The target is a glyoxalase/bleomycin resistance/dioxygenase family protein from Eubacteriales, and the binder is an antibody Fv with a heavy and a light chain, each numbered sequentially from its first residue.

Target sequence: MRIKGIDHVTINLKDVARSLWFYGELLGFERLPDVDMGDHLLRYFALPGGGRLELTEYRYETADCGDTATDKGRARHLAFEVEDVYALEKKLTDAGYLFHVPVSHVEKLGFSGGLTRDPNGFELEFLQYD

Starting design: VH: EVQLVESGGGLIQPGGSLRLSCVVSGFTGRYYNDSWIRQAPGKGLEWVSVIYIKNYTYYADSVKGRFTISRDSSQNTLYLQMNSLRAEDTAVYYCARSQRRIDAWGQGTLVTVSS VL: DIQMTQSPSPLSASVGDRVTITCQASQDIYKLLNWYQQKPGKAPKLLIHDASKLQAGVPSRFSGSGSGTDFTFTISSLQPEDIATYYCQQSLDWPRTFGGGTKVEIK

Backbone model:
């Protein structure tokens, strides 16, 4: 028996329209069908190379998680490999998504990368290997 | 270039059935959906149905239960089976292939539902 | 369903006029809005996606703006070949929905 790969990663939505725009139009991921679970709606994008991004919209009030990036047991961020990380940084910054960790070369890891946040406040890393 | 060609339109009586076809060629994208969009004479555009690559389907309320979208993926042909036709189904029916927005449209095929 | 309300309909203008068409969504769709041109007897053609981004080959006299619920489509200097019906369309949710259309005619 073998794990076949990552099927999906889930982010709980804070801002539905901006998130769908961000991942669809800004990042260019292909939108897949929604799935209505009754008390929440699942919105999907295909990821380059396989797997899916799942964005979950609850139909009832839920709490904001706050800024707890270093709390033990928290999933911190999702990282995407890109062809030109400086060009991507400019594109996102021009759209109002500033990098709280600006793109720079990380010698120990052999890539250039930086950190920003999506419309939900979820941390994203973008990187380009040497 | 992507080309879409619809066929199968015609005159039919209310309560009748008709099957539309759309042949898609020249598409090289990995992820897409196929849609039927209709336009009644002198009226605006109405989305009718969509099918994704894994045959997940979605229908406008006005046609749900009466119309069925399907696809023969080996032939790259899209179908719309229309049952229990009504006068208000009279329209030019376009097929379209899209990813985030409708990038390519067919020329349309006319369906007239009249006694 | 997300309702799209488009105005004016119809519209008459002279060659060289600035033409403005508005579109209002029944809920916040951010920038998930497209504009199409349909000439008589032809299939619609995508002019603008993402509220303001021109498709390749579309003349620069066409533009779009807006975010949230209120959107504007502009022809800066109307040409005879711009006689058509123009539609907005939201791309947030299924079903995709269109505005009622604006028929632009030369007076």
């Amino acid at each position: 028996m073998r794990i076949k790969g990552i099927d999906h990663v889930t982010i709980n939505l804070k801002d539905v329209a901006r998130s769908l725009w961000f991942y669809g139009e800004l990042l260019g991921f292909e939108r897949l069908p929604d799935v209505d679970m009754g008390d929440h709606l699942l919105r999907y994008f295909a990821l380059p190379g396989g797997g899916r991004l799942e964005l979950t919209e609850y139909r009832y009030e839920t709490a904001d998680c706050g800024d707890t990036a270093t709390d033990k047991g928290r999933a911190r961020h999702l990282a995407f490999e890109v062809e030109d990380v400086y060009a991507l940084e400019k594109k996102l910054t021009d759209a109002g998504y500033l990098f709280h960790v600006p793109v720079s070369h990380v010698e120990k890891l052999g890539f250039s990368g930086g950190l920003t946040r999506d419309p939900n406040g979820f941390e994203l890393e973008f990187l380009q290997y040497d | 270039e992507v080309q879409l060609v619809e066929s199968g339109g015609g005159l039919i009586q209310p309560g009748g059935s008709l099957r539309l076809s759309c042949v898609v060629s020249g598409f090289t994208g990995r992820y897409y959906n196929d849609s039927w969009i209709r336009q009644a004479p002198g009226k605006g555009l109405e989305w009718v149905s969509v099918i994704y690559i894994k045959n997940y389907t979605y229908y406008a309320d006005s046609v749900k239960g009466r119309f069925t979208i399907s696809r023969d993926s080996s032939q790259n042909t899209l179908y719309l089976q229309m049952n229990s036709l009504r006068a208000e189904d009279t329209a030019v029916y376009y097929c379209a292939r899209s990813q985030r927005r409708i990038d390519a449209w067919g020329q349309g095929t006319l369906v007239t539902v009249s006694s | 369903d997300i309702q799209m309300t488009q105005s004016p309909s119809p519209l008459s203008a002279s060659v060289g006029d600035r033409v403005t068409i508005t579109c209002q969504a029944s809920q916040d769709i951010y920038k998930l809005l497209n504009w199409y041109q349909q000439k008589p007897g032809k299939a619609p053609k995508l002019l603008i996606h993402d509220a303001s981004k021109l498709q390749a080959g579309v003349p620069s006299r066409f533009s779009g703006s807006g975010s949230g619920t209120d959107f504007t489509f502009t022809i800066s200097s109307l040409q005879p070949e711009d006689i058509a019906t123009y539609y907005c369309q939201q791309s947030l949710d299924w079903p995709r929905t269109f505005g009622g259309g604006t028929k632009v005619e030369i007076k």

All the structures and all the changes in binding described here were computed with a structure prediction model; none was measured in the laboratory.

The first mutant carried four mutations: heavy Y52E, heavy R101K, light Y30H and light L32K. In the starting design, heavy Tyr52, in CDR-H2, packed against the target's Leu32 and Pro33, and heavy Arg101, in CDR-H3, formed a salt bridge with its Glu25. In CDR-L1, light Tyr30 lay against the target's Ala17, Arg18 and Trp21, and light Leu32 against Trp21. With these mutations, the hold of the antibody on the target was predicted to loosen greatly, so the starting design remained the current lead. The model could not place the mutant reliably, so its new contacts cannot be read. Two of the mutations put charged side chains where uncharged ones had packed, which may have contributed, but no single mutation can be blamed.

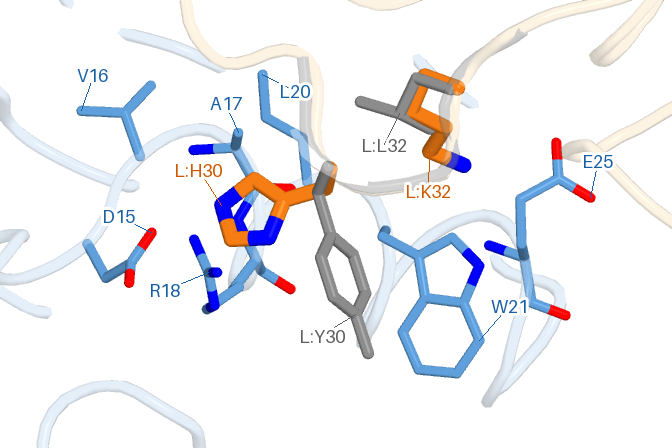
Light Y30H and L32K near the target's Ala17, Arg18, Leu20 and Trp21, with the old side chains in gray, the new ones in orange and the target's residues in blue. Throughout, dashed lines are the polar contacts of just the one model drawn; a bond that most other predictions lack is treated as absent in the text.

The next mutant combined heavy Y52I, light I29R, light Y30K and light L92I. Heavy Tyr52 and light Tyr30 had the contacts already described. Light Ile29, in CDR-L1, only grazed the target's Ala17, while light Leu92, in CDR-L3, packed against Ala17 and Leu20 and made a hydrogen bond from its backbone to Arg31. The mutant was predicted to bind the target far less tightly than the current lead, which was kept. Again no dependable pose emerged. The light-chain changes brought two positive charges to a loop that lies near the target's Arg18, and repulsion may have played a part, though the four mutations were not separated.

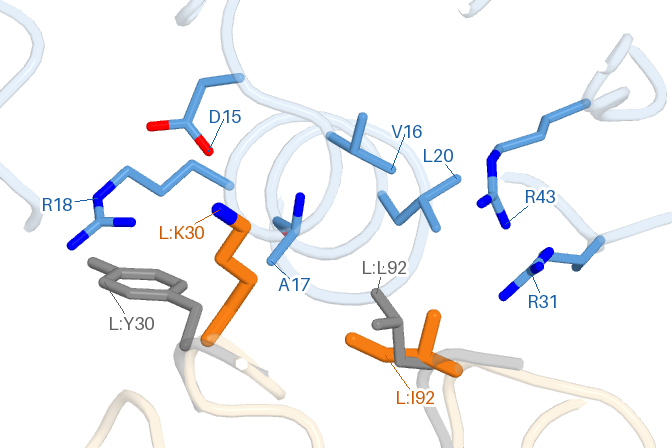
Light Y30K and L92I near the target's Ala17, Arg18, Leu20, Arg31 and Arg43.

Light L92D was then made alone. The leucine it replaced had its side chain against the target's Ala17 and Leu20, and its backbone bonded to Arg31. Computed against the current lead, the mutation came out strongly negative for binding, and the lead did not change. The pose was too uncertain to show what Asp92 touched. A likely reason is that a charged side chain is a poor substitute for a greasy one beside alanine and leucine.

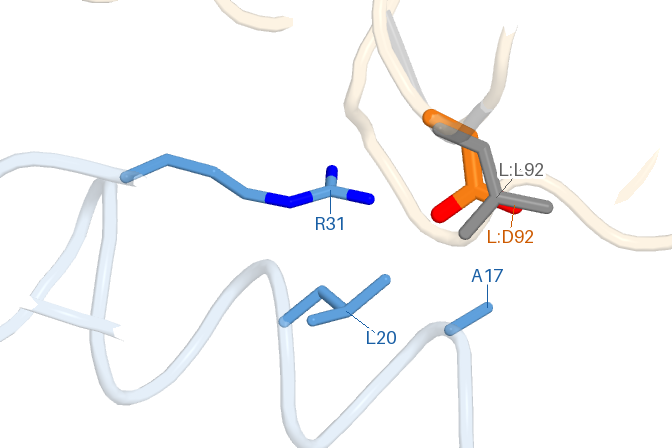
Light L92D near the target's Ala17, Leu20 and Arg31.

Heavy R100E reversed a charge in CDR-H3. Arg100 had packed on the target's Gly24, Glu25 and Gly28, and its side chain had hydrogen-bonded to the backbone of Gly24. Predicted binding of the antibody to the target, given this mutation, dropped, clearly but not drastically, and Arg100 was retained. In the modelled complex Glu100 sat close to the target's Glu30, while light Leu92 gained a backbone hydrogen bond to Arg43. Repulsion between the two acids probably explains at least part of the loss.

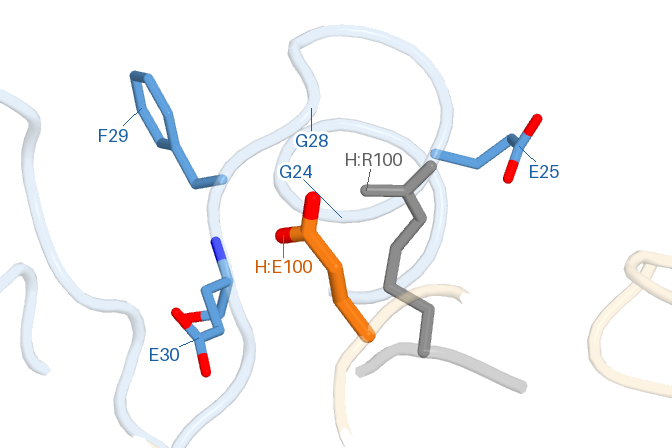
Heavy R100E near the target's Gly24, Glu25, Gly28 and Glu30.

Light Y30K was next tested by itself. Tyr30 had rested on the target's Ala17, Arg18 and Trp21. With the mutation applied, contact with the target was expected to weaken severely, and the current lead stood. No trustworthy placement of Lys30 was obtained. The result does isolate the position, however: this one change was enough to spoil the prediction. The loss of the aromatic ring, which had covered three target residues, is the likeliest cause.

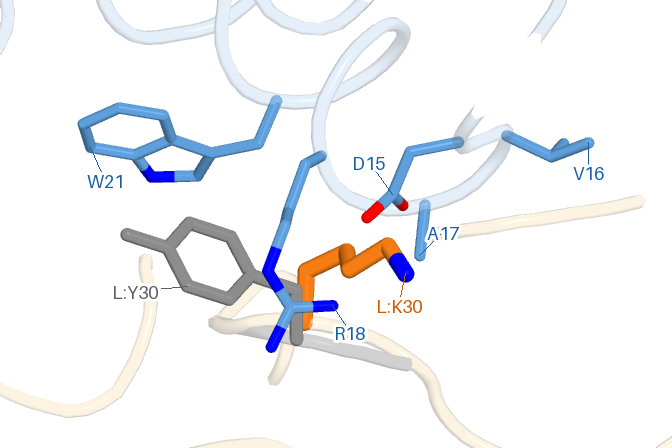
Light Y30K near the target's Ala17, Arg18 and Trp21.

Another mutant joined heavy Y31G, heavy Y56F, heavy R100G and light L92T. Heavy Tyr31, in CDR-H1, packed on the target's Ala46, and heavy Tyr56, in CDR-H2, on Pro33; heavy Arg100 and light Leu92 had the contacts given above. Applied together, the four were predicted to be severely detrimental to binding the target, and none was carried forward. The mutant's pose was not dependable. Both glycines removed whole side chains that had touched the target, which may have cost packing, but the share of each mutation is unknown.

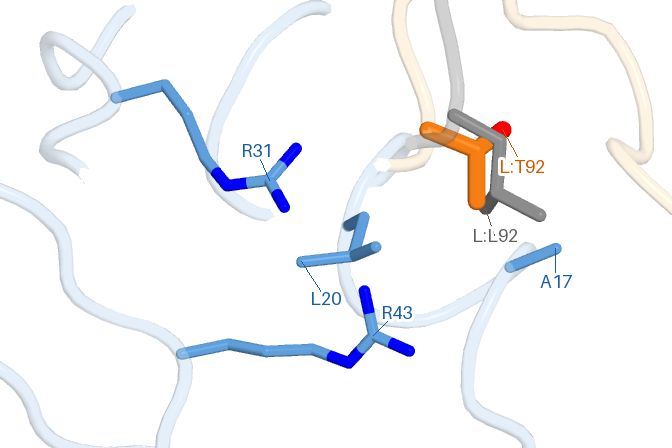
Light L92T near the target's Ala17, Leu20, Arg31 and Arg43.

Heavy R101Y removed the arginine that paired with the target's Glu25. With it, the hold of the antibody on the target was predicted to loosen, by a plain margin, and Arg101 stayed in the lead. Tyr101 found no lasting contact. Elsewhere, the side chain of heavy Tyr58 gained a hydrogen bond to the backbone of Asp34, light Leu32 packed on Leu20, and the backbone of light Leu92 bonded to Arg43, but light Asp50 lost its hydrogen bond to Trp21. Those gains evidently did not make up for the loss. Tyrosine carries no positive charge to pair with Glu25, which is the simplest explanation.

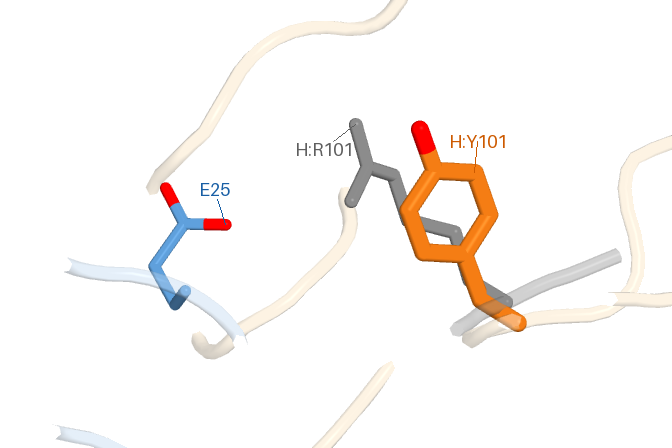
Heavy R101Y near the target's Glu25.

Heavy Y52R, heavy R101M, light S91I and light L92Y came together in the following mutant. Heavy Tyr52 lay on the target's Leu32 and Pro33, heavy Arg101 paired with Glu25, and light Ser91 and Leu92, neighbors in CDR-L3, each made a backbone hydrogen bond to Arg31; Leu92 also packed on Ala17 and Leu20. This mutant was predicted to bind the target much less tightly than the current lead, which was left untouched. Its contacts could not be assigned with confidence. Methionine cannot form the salt bridge to Glu25, a probable contributor among four possible ones.

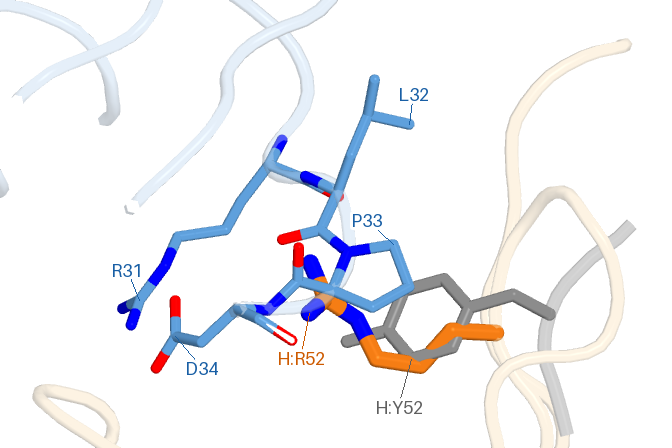
Heavy Y52R near the target's Arg31, Leu32, Pro33 and Asp34.

Light D28Y changed the acid in CDR-L1 that formed a salt bridge with the target's Arg18. Computed against the current lead, the outcome was strongly negative for binding, and Asp28 was kept. The model settled on no clear position for Tyr28. Tyrosine has no negative charge to offer Arg18, so the lost pairing is the natural suspect.

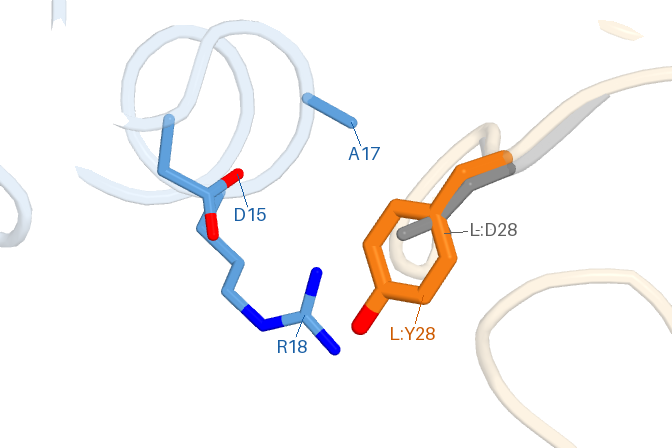
Light D28Y near the target's Asp15, Ala17 and Arg18.

Heavy Y31F took only a hydroxyl group from the CDR-H1 tyrosine that packed on the target's Ala46. Predicted binding of the antibody to the target, given this mutation, stayed about level, and the lead kept its tyrosine. Phe31 still packed on Ala46 and also reached Glu30, while heavy Arg100 lost its hydrogen bond to the backbone of Gly24. The hydroxyl had made no listed bond to the target, which fits the small effect.

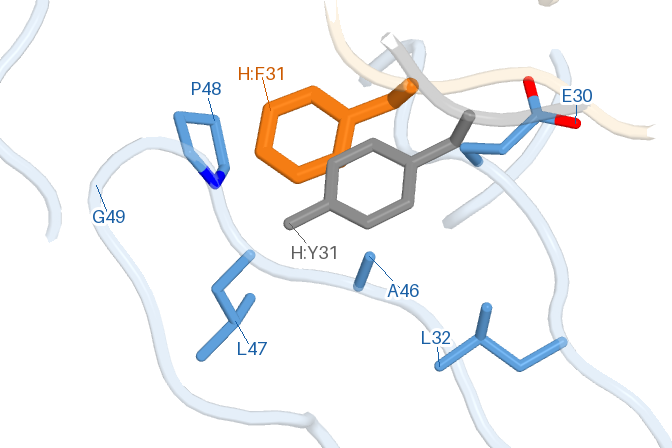
Heavy Y31F near the target's Glu30, Leu32, Ala46 and Leu47.

Light D93F altered a CDR-L3 acid that formed a salt bridge with the target's Arg43 but also sat near the like-charged Asp34. With the mutation applied, contact with the target was expected to weaken drastically, so Asp93 remained. No firm pose was found for Phe93. Removing the acid would have ended the repulsion from Asp34, yet it also gave up the pairing with Arg43, and that loss probably mattered more.

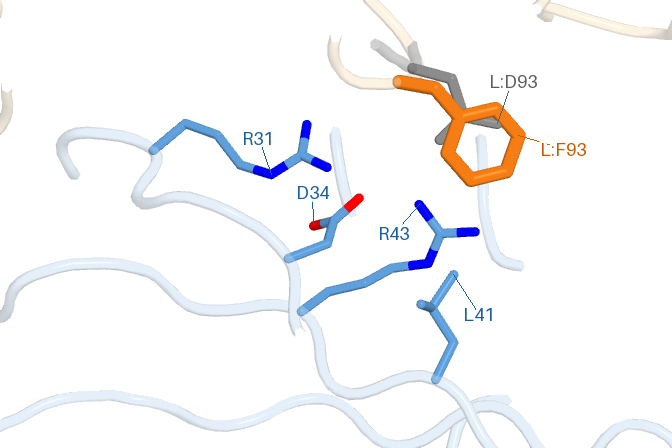
Light D93F near the target's Arg31, Asp34, Leu41 and Arg43.

Heavy Y52F removed the hydroxyl from the CDR-H2 tyrosine on the target's Leu32 and Pro33. Applied to this antibody, it was predicted to be beneficial for binding the target, and the mutant became the current lead, with Phe52 carried forward. Phe52 kept its packing on Pro33 but not on Leu32. Heavy Tyr58 gained a side-chain hydrogen bond to the backbone of Asp34, whereas heavy Arg100 lost its bond to the backbone of Gly24 and light Ser91 its backbone bond to Arg31. The contact changes are mixed and do not fully explain the gain; a less polar ring beside proline may have helped.

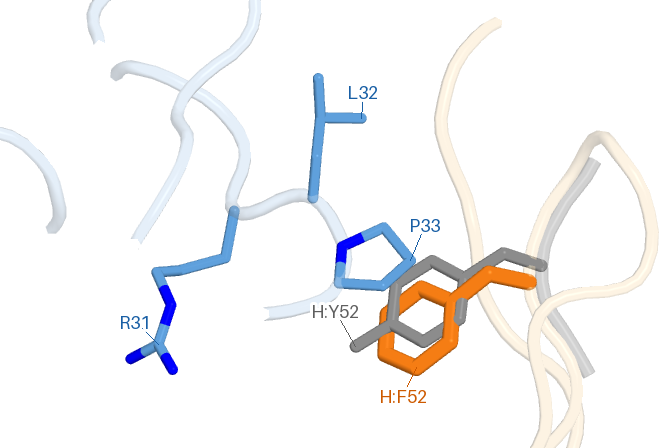
Heavy Y52F near the target's Arg31, Leu32 and Pro33.

Light L92T was now tried alone on the new lead, where Leu92 still packed on the target's Ala17 and Leu20 and bonded through its backbone to Arg31. With it, the hold of the antibody on the target was predicted to loosen greatly, and Leu92 was retained. Thr92 kept contact with Ala17 and made backbone bonds to both Arg31 and Arg43, but no longer packed on Leu20. Light Leu32 picked up Ala17 and Leu20, and light Lys53 formed a salt bridge with Glu25; heavy Tyr58 lost Pro33, heavy Arg100 lost Gly28, and light Asp50 lost its bond to Trp21. Threonine is smaller and more polar than leucine, which probably made it a weaker partner for this greasy patch.

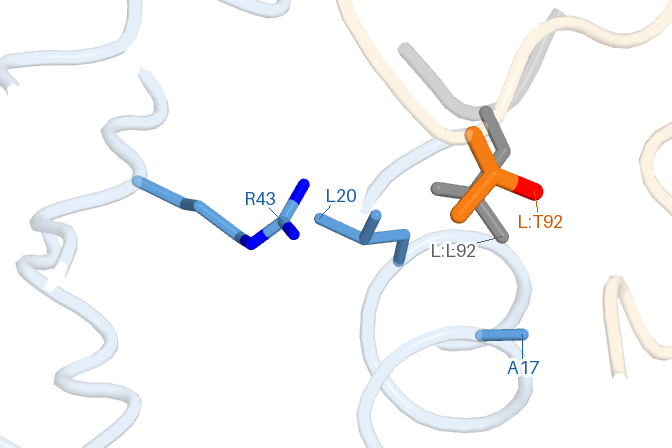
Light L92T near the target's Ala17, Leu20 and Arg43.

Four light-chain mutations followed together: D28W, Y30I, L32W and L92V. They replaced the salt bridge to the target's Arg18, the aromatic packing on Ala17, Arg18 and Trp21, the leucine on Trp21, and the leucine on Ala17 and Leu20. The mutant was predicted to bind the target far less tightly than the current lead, which was unchanged. Its pose was unreliable. Tryptophan at position 28 cannot pair with Arg18 as aspartate did, a plausible part of the loss, but the set does not show how much each change cost.

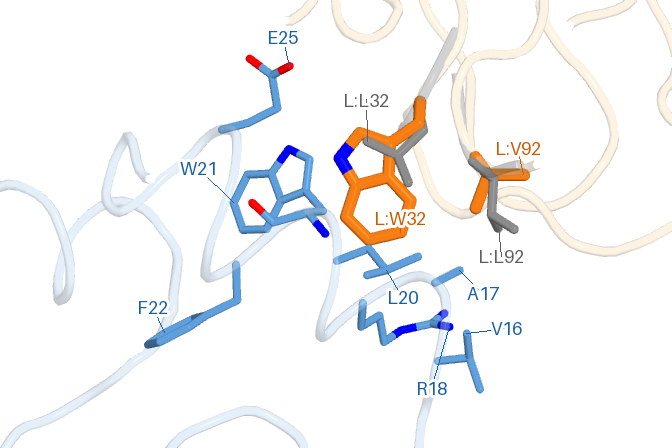
Light L32W and L92V near the target's Ala17, Leu20, Trp21 and Glu25.

The next set was heavy Y58L, heavy R101H, light Y30E and light D93M. Heavy Tyr58, in CDR-H2, packed on the target's Pro33 and hydrogen-bonded through its side chain to the backbone of Asp34; heavy Arg101 paired with Glu25, light Tyr30 covered Ala17, Arg18 and Trp21, and light Asp93 paired with Arg43. Computed against the current lead, the combination was strongly negative for binding, and all four original residues stayed. No contacts could be read from the uncertain pose. Leucine cannot make the hydrogen bond that Tyr58 made, and methionine cannot pair with Arg43, so several losses may have added up.

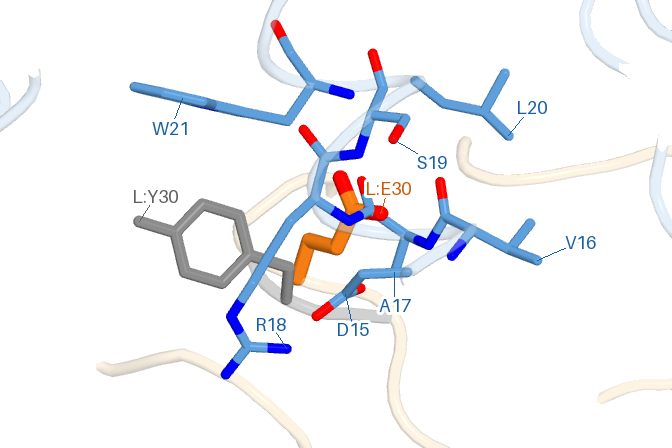
Light Y30E near the target's Ala17, Arg18, Leu20 and Trp21.

The last mutant combined heavy N33S, heavy R100N, light D50G and light S91T. Heavy Asn33, in CDR-H1, had no lasting contact. Heavy Arg100 packed on the target's Gly28 and made a backbone hydrogen bond to Glu30. Light Asp50, in CDR-L2, bonded to Trp21 and packed on it and Glu25, despite sharing Glu25's negative charge, and light Ser91 just brushed Arg31. Predicted binding of the antibody to the target, given these mutations, rose, and all four were carried forward. Asn100 packed on Glu30, and its side chain bonded to the backbone of Phe29. Gly50 scarcely met Trp21 or Glu25, while Ser33 and Thr91 changed little at their own positions. Heavy Tyr32 took over from Tyr31 on Glu30 and Ala46, and Phe52 regained Leu32, though light Leu92 lost Leu20. Removing an acid from beside Glu25 may have helped, but the four effects were not separated.

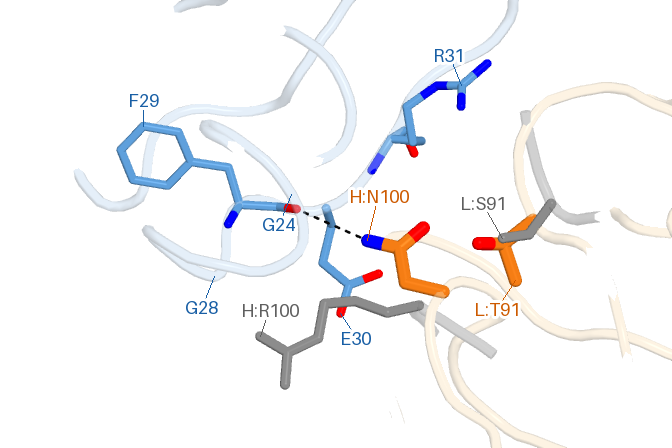
Heavy R100N and light S91T near the target's Gly28, Phe29, Glu30 and Arg31.

This last mutant, carrying heavy Y52F together with those four mutations, was the best design overall, and was predicted to bind far better than the starting design.

Best design: VH: EVQLVESGGGLIQPGGSLRLSCVVSGFTGRYYSDSWIRQAPGKGLEWVSVIFIKNYTYYADSVKGRFTISRDSSQNTLYLQMNSLRAEDTAVYYCARSQNRIDAWGQGTLVTVSS VL: DIQMTQSPSPLSASVGDRVTITCQASQDIYKLLNWYQQKPGKAPKLLIHGASKLQAGVPSRFSGSGSGTDFTFTISSLQPEDIATYYCQQTLDWPRTFGGGTKVEIK

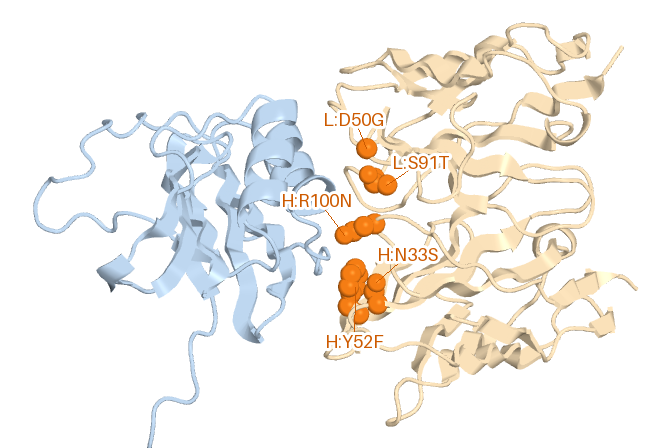
The whole final complex, with the target in pale blue, the binder in pale orange and the side chains that differ from the start as orange spheres.

For this target, the predictions favor a light chain that sets a large aromatic side chain at position 30 against the target's Ala17, Arg18 and Trp21, and leucine at 92 against its Ala17. Lysine at 30, and aspartate or threonine at 92, were each costly alone. They also favor acids at light 28 and 93, near the target's Arg18 and Arg43: an aromatic residue at either was costly, although the pairing of Asp28 with Arg18 no longer appeared in the final model.

On the heavy chain, arginine at 101 suits the target's Glu25, and tyrosine there was worse. Phenylalanine at 52 suits Leu32 and Pro33 better than tyrosine did; glutamate, isoleucine and arginine there appeared only in failed combinations. Position 31 tolerated the loss of its hydroxyl. At 100, glutamate is best avoided near the target's Glu30, while asparagine belonged to a successful set, as did glycine at light 50, so their separate value remains open.